# Editing a minibinder against an XRE family transcriptional regulator

This site on an XRE family transcriptional regulator mixes nonpolar side chains with charges of both signs, spread over helices and loops. A binder has to cover the greasy surface while leaving the nearby charges with partners or access to water.

The target sequence is: MSNPIATARRAANLTQHQLATRVGVSRGAVAQWEMESGTRPDIDNAKILCEVLGLTLEQIFADQPGRAA

The starting design, an 85-residue helical minibinder, is: SIELAFAREIKRLTKALDRLLKRIEGGKNVKRIQRIYKRLDRRWKRIANKYKGVPALQKELLFQKPVLAVIKRLIEKLAAREAAQ

Helices 1 and 3 of the binder face the target. All structures and binding effects described here are computed, and none is measured. Each variant is compared with the baseline, the best design up to that point, and edits always refer to binder residues.

## L68V

What happens when a helix 3 leucine shortens to valine?

Result: L68V is predicted to be tolerated, and the baseline stays. Neither side chain makes steady contact with the target, which may explain the indifference, although binder P66 now packs against target L57.

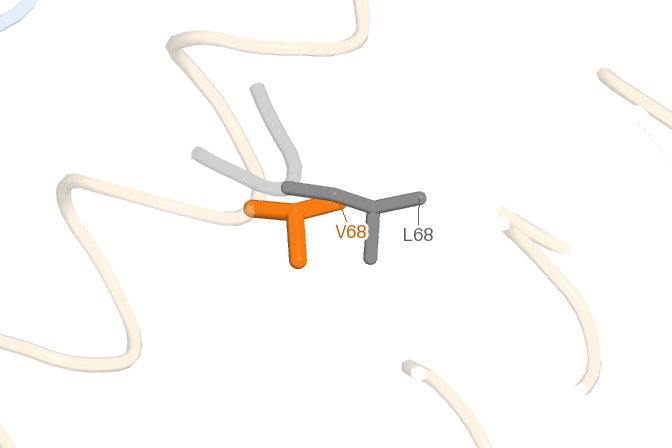
L68V, with no target residue near enough to draw; close-ups show the old side chain in gray, the new in orange and target residues in blue. The close-ups each come from a single predicted structure, whose polar contacts are dashed; the discussion ignores those that don't recur across predictions.

## F63M/V67Y

What if helix 3 gives up one aromatic ring and gains another?

Result: The pair is predicted to be severely damaging and is dropped. In the baseline, F63 rests against target K47 and V67 against target I43. The variant cannot be placed reliably on the target, so its contacts are unknown. Losing the ring at 63 or crowding position 67 could be responsible.

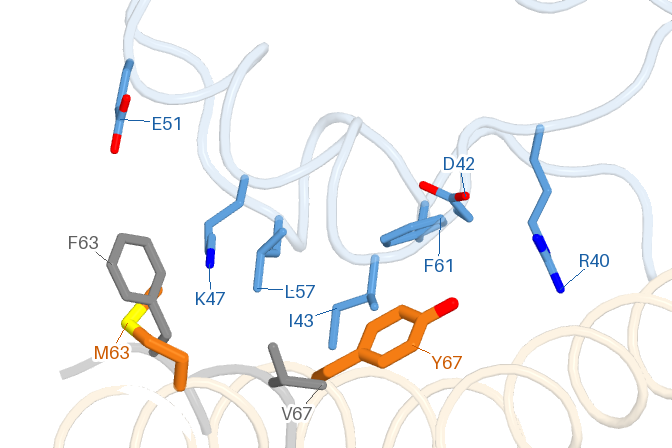
F63M/V67Y, with target residues including I43, K47, L57 and F61.

## I24E/Q64H

How does the design respond to glutamate in helix 1 and histidine in helix 3?

Result: It comes out far behind in the prediction and is discarded. I24 only grazes target P65, and E24 has no steady partner. Position 64 trades a faint contact with target K47 for one with I43. The binder also shifts on the target, but these marginal contacts do not explain why.

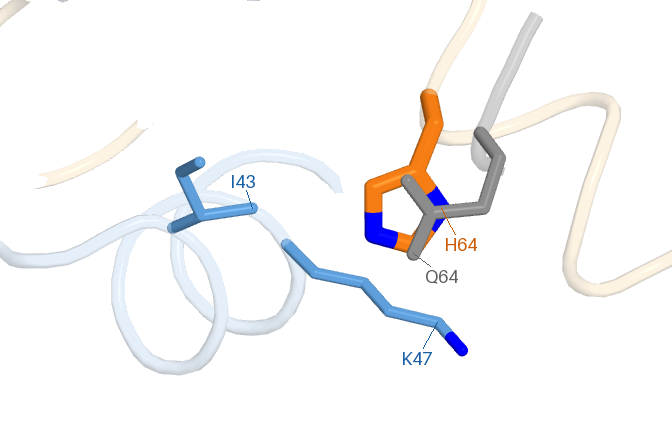
Q64H, with target I43 and K47.

## L21A/K22N

What follows from shortening two neighbors in helix 1?

Result: The edits are predicted to weaken binding and are not kept. L21 packs against target R40, I43 and F61, whereas alanine only brushes R40. N22 hydrogen-bonds to R40, which K22 hardly reached, and binder E25 stops packing there. The new bond plausibly fails to repay the lost nonpolar contact.

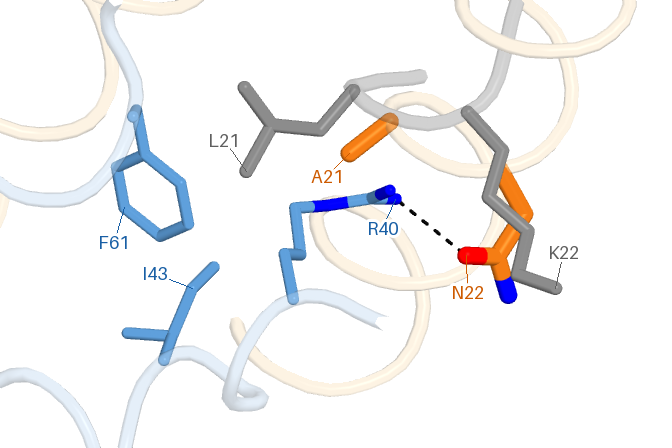
L21A/K22N, with target R40, I43 and F61.

## P66E

What does replacing a helix 3 proline with glutamate do?

Result: P66E is predicted to be advantageous and becomes the baseline. Both residues merely skim target L57, and binder R81 loses its salt bridge to target D63, so the contacts do not explain the gain. Proline lacks the backbone NH used in helical hydrogen bonds, and glutamate may simply suit the helix better.

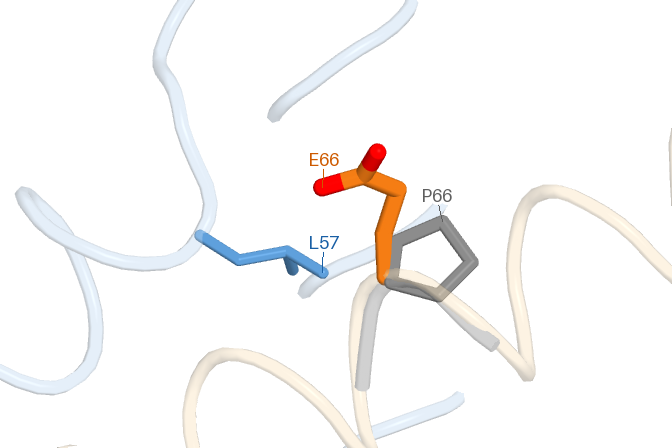
P66E, with target L57.

## A5R/E25F

What if helix 1 gains an arginine and swaps a glutamate for phenylalanine?

Result: The pair comes out ahead in the prediction, joining P66E in the baseline. Position 5 has no steady target contact either way. E25 forms a salt bridge with target R40, while F25 packs against R40, F61 and A69. Elsewhere, binder L74 and R81 engage target D63, and V70 leaves F61. The ring's broader packing is a likely source of the gain, though neither edit is tested alone.

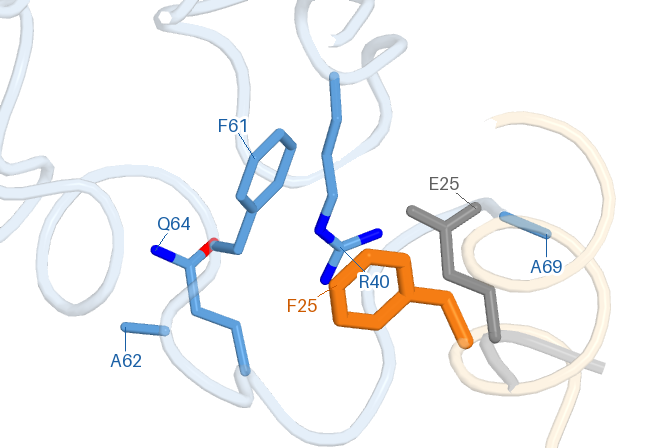
E25F, with target residues including R40, F61 and A69.

## D18E/F25R

How do a longer acid at 18 and an arginine at 25 fare?

Result: They are expected to reduce affinity sharply, and the baseline stands. E18 preserves the aspartate's contacts, packing on target D42 and I43 and hydrogen-bonding to the I43 backbone. R25 loses target F61 and A69 and brings a positive charge close to R40. Repulsion and lost packing make position 25 the likelier cause.

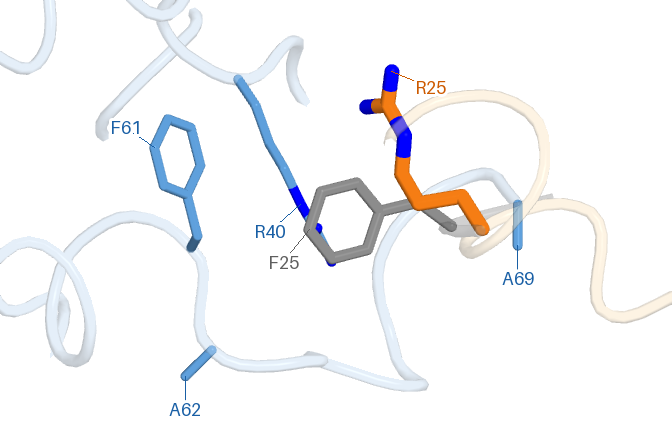
F25R, with target R40, F61, A62 and A69.

## F25L/V67T

What happens with leucine at 25 and threonine at 67?

Result: This variant is expected to hurt considerably and is set aside. L25 retains target R40 but loses F61 and A69, while binder L74 moves from target D63 to F61. T67 still meets target I43, but brings a hydroxyl to a nonpolar contact. Either the lost ring or the added polarity could be costly.

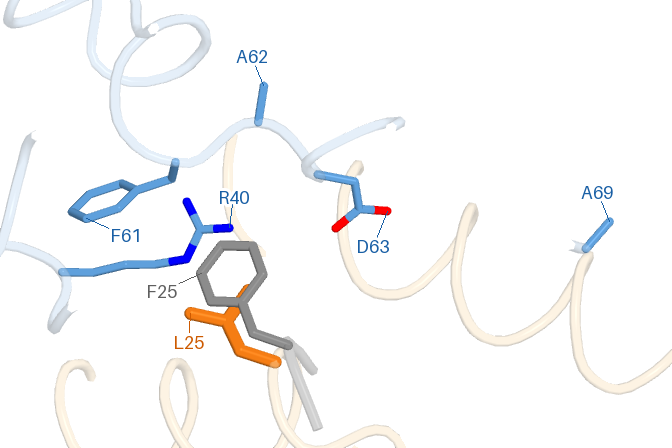
F25L, with target residues including R40, F61 and A69.

## I10M/D41S

What is the effect of methionine in helix 1 with serine in helix 2?

Result: The prediction is essentially unchanged, and so is the baseline. Neither binder position touches the target steadily, before or after editing.

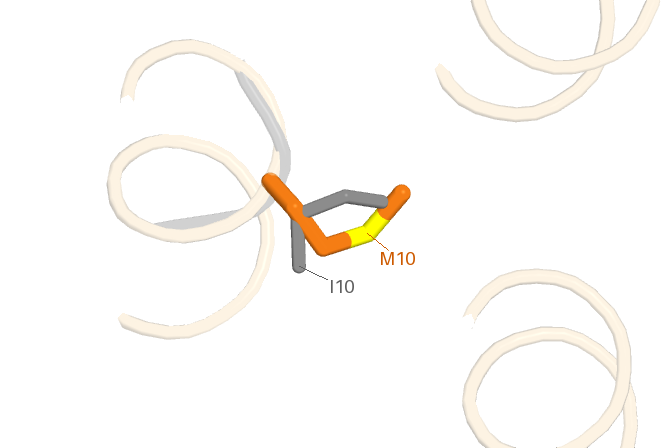
I10M, with no target residue close enough to draw.

## R73K

Does exchanging one positive side chain for another matter in helix 3?

Result: R73K is predicted to be tolerated, without displacing the baseline. Lysine forms a salt bridge to target E58 just as arginine does, suggesting that either positive group serves here.

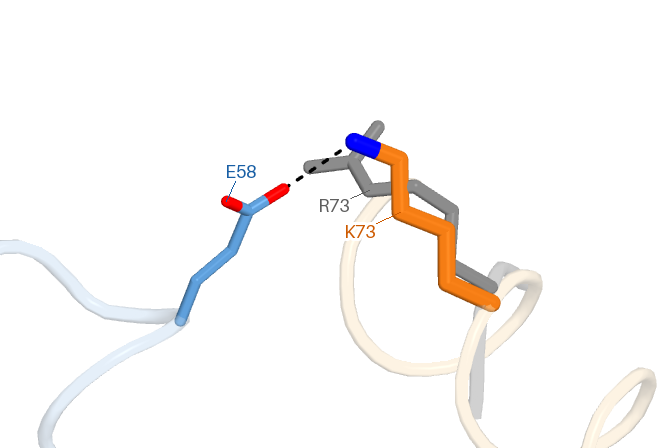
R73K, with target E58.

## L21F/F25E

What if phenylalanine appears at 21 while 25 returns to glutamate?

Result: The combination comes out behind in the prediction and is not adopted. F21 keeps the leucine's contacts with target I43 and F61 and adds R40. E25 restores the R40 salt bridge but gives up F61 and A69, and binder V70 stops packing on target E58. A ring at 21 apparently cannot stand in for one at 25.

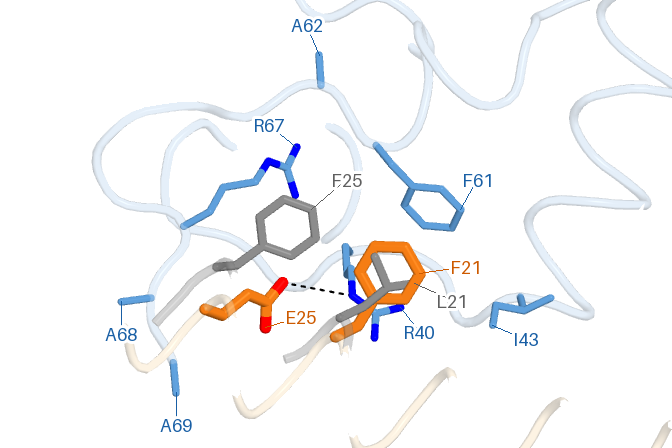
L21F/F25E, with target residues including R40, I43, F61 and A69.

## L21V/R81Y

How does the binder respond to valine at 21 and tyrosine at 81?

Result: The edits are predicted to weaken binding, so the baseline holds. The shorter V21 touches target F61 but no longer I43. Y81 loses the arginine's salt bridge to target D63 and finds no steady partner, while F25 replaces binder L74 against D63. Both edits remove contacts, and their effects cannot be separated.

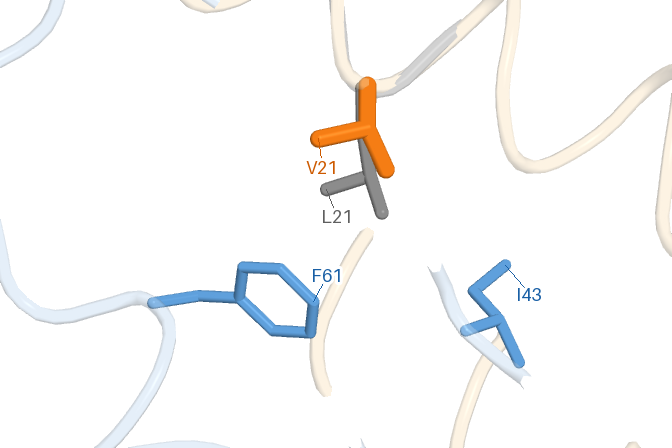
L21V, with target I43 and F61.

## L17G

What happens when position 17 in helix 1 loses its side chain?

Result: L17G is predicted to be roughly neutral and is not carried forward. Leucine packs against target I43, which glycine scarcely reaches, and binder V67 picks up target L57. Other binder residues also cover I43, perhaps making this leucine dispensable.

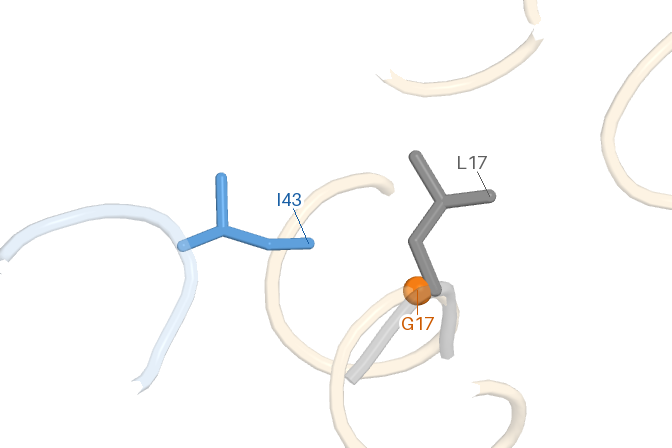
L17G, with target I43.

## L21I

Does moving the branch point of the side chain at 21 matter?

Result: L21I comes out about level in the prediction, and leucine stays. Isoleucine has the same size and nonpolar character, and it still spans target I43 and F61. Binder L74 loses target D63 at no evident cost.

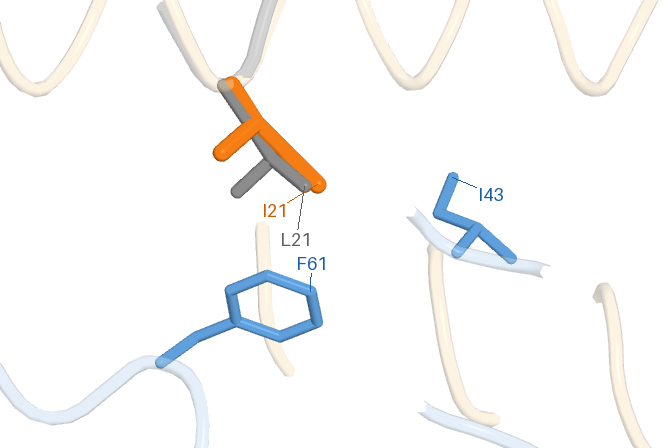
L21I, with target I43 and F61.

## L17F

What does an aromatic ring do at 17?

Result: L17F is expected to leave affinity about the same, and the baseline remains. Phenylalanine packs against target I43 as leucine does. Taken with glycine, this suggests that size matters little here.

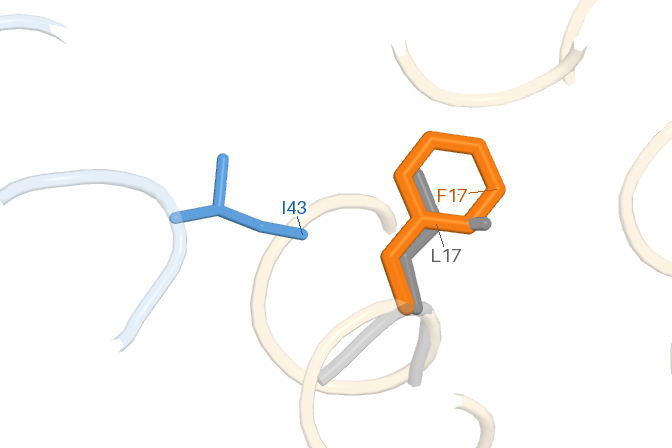
L17F, with target I43.

## L21Y

How does tyrosine fare at 21?

Result: L21Y is predicted to be strongly damaging and is rejected. Tyrosine contacts target R40 and F61 but loses I43, and binder F25 comes away from F61 and A69. The long, hydroxyl-tipped ring seems to disrupt its neighbor's packing as well as its own.

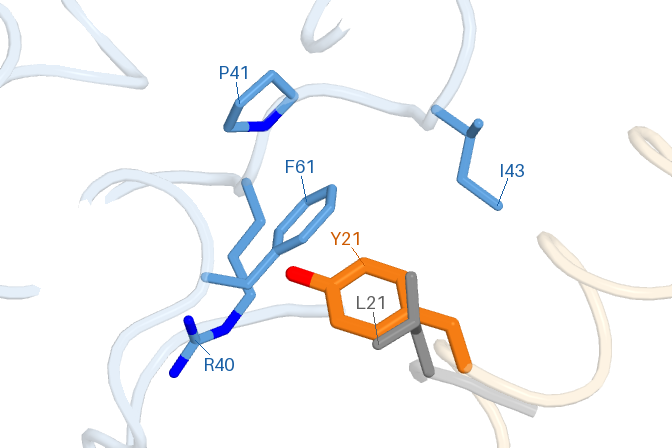
L21Y, with target R40, P41, I43 and F61.

## F25E/V70K

What if charged residues replace nonpolar ones at 25 and 70?

Result: The variant falls far behind in the prediction and is not retained. E25 forms a salt bridge with target R40 but loses F61 and A69. K70 forms one with target E58 and touches F61, but gives up the valine's contact with L57, which binder V67 now meets. The new ion pairs probably cannot offset the lost nonpolar packing.

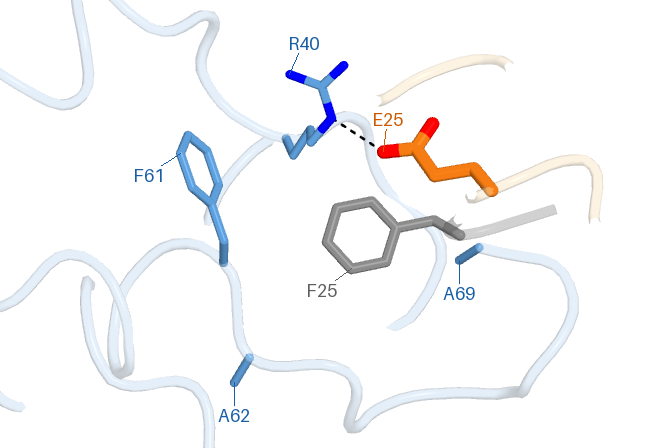
F25E, with target R40, F61, A62 and A69.

## E60D/R73K

What follows from two charge-preserving swaps in helix 3?

Result: Both together are predicted to be tolerated, leaving the baseline in place. D60 keeps the glutamate's salt bridge to target K47, and K73 keeps the one to target E58. These pairings appear to accommodate small changes in reach.

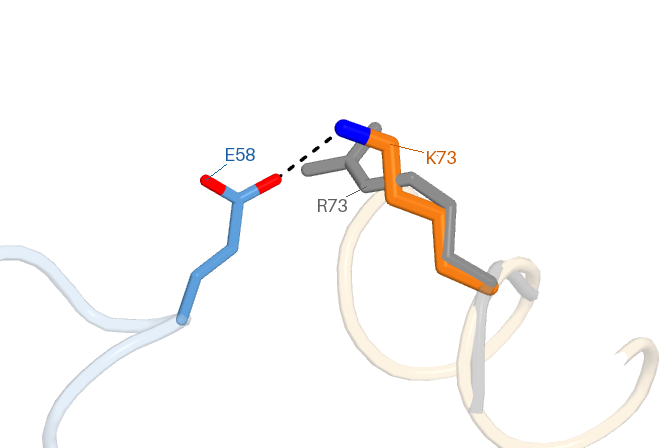
R73K, with target E58.

## D18Y/R81N

What happens when tyrosine and asparagine replace charged residues at 18 and 81?

Result: The pair is expected to reduce affinity greatly and is dropped. Y18 removes a negative charge near target D42 and adds packing on P41, but its hydrogen bond goes to the backbone of R40 instead of I43. N81 loses the salt bridge to target D63. Binder F25 leaves target A69 and gains a backbone hydrogen bond with G66. The bulky tyrosine may unsettle helix 1, though its effect is not isolated.

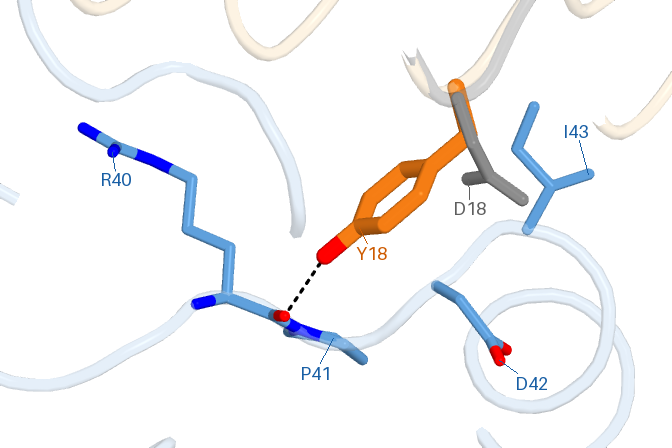
D18Y, with target R40, P41, D42 and I43.

## What this target wants from a binder

The best design carries A5R/E25F/P66E and comes out far ahead of the start in the prediction, with a confidently modelled interface.

Its sequence is: SIELRFAREIKRLTKALDRLLKRIFGGKNVKRIQRIYKRLDRRWKRIANKYKGVPALQKELLFQKEVLAVIKRLIEKLAAREAAQ

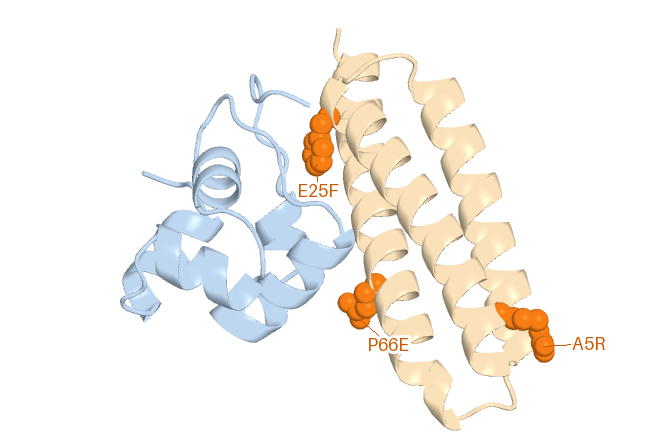
The whole final complex, with the target in pale blue, the binder in pale orange and side chains that differ from the start as orange spheres.

The predictions favor nonpolar coverage of target I43, L57 and F61. Binder position 21 suits leucine or isoleucine, spanning I43 and F61. Position 25 suits phenylalanine, lying against R40, F61 and A69; every variant that replaces this ring falls behind, although each carries a second edit. On helix 3, the predictions support keeping F63, V67 and V70, again on the evidence of paired edits, and prefer glutamate to proline at 66.

Among the polar contacts, the favored design keeps D18 hydrogen-bonded to the target's I43 backbone, an acid at 60 facing K47, and arginine or lysine at 73 facing E58. R81 pairs with target D63, though P66E comes out ahead while losing that bridge. Position 17 is permissive.

The predictions argue against tyrosine at 21 and, less directly, against shrinking that side chain, adding bulk at 18, or trading nonpolar packing at 25 and 70 for salt bridges.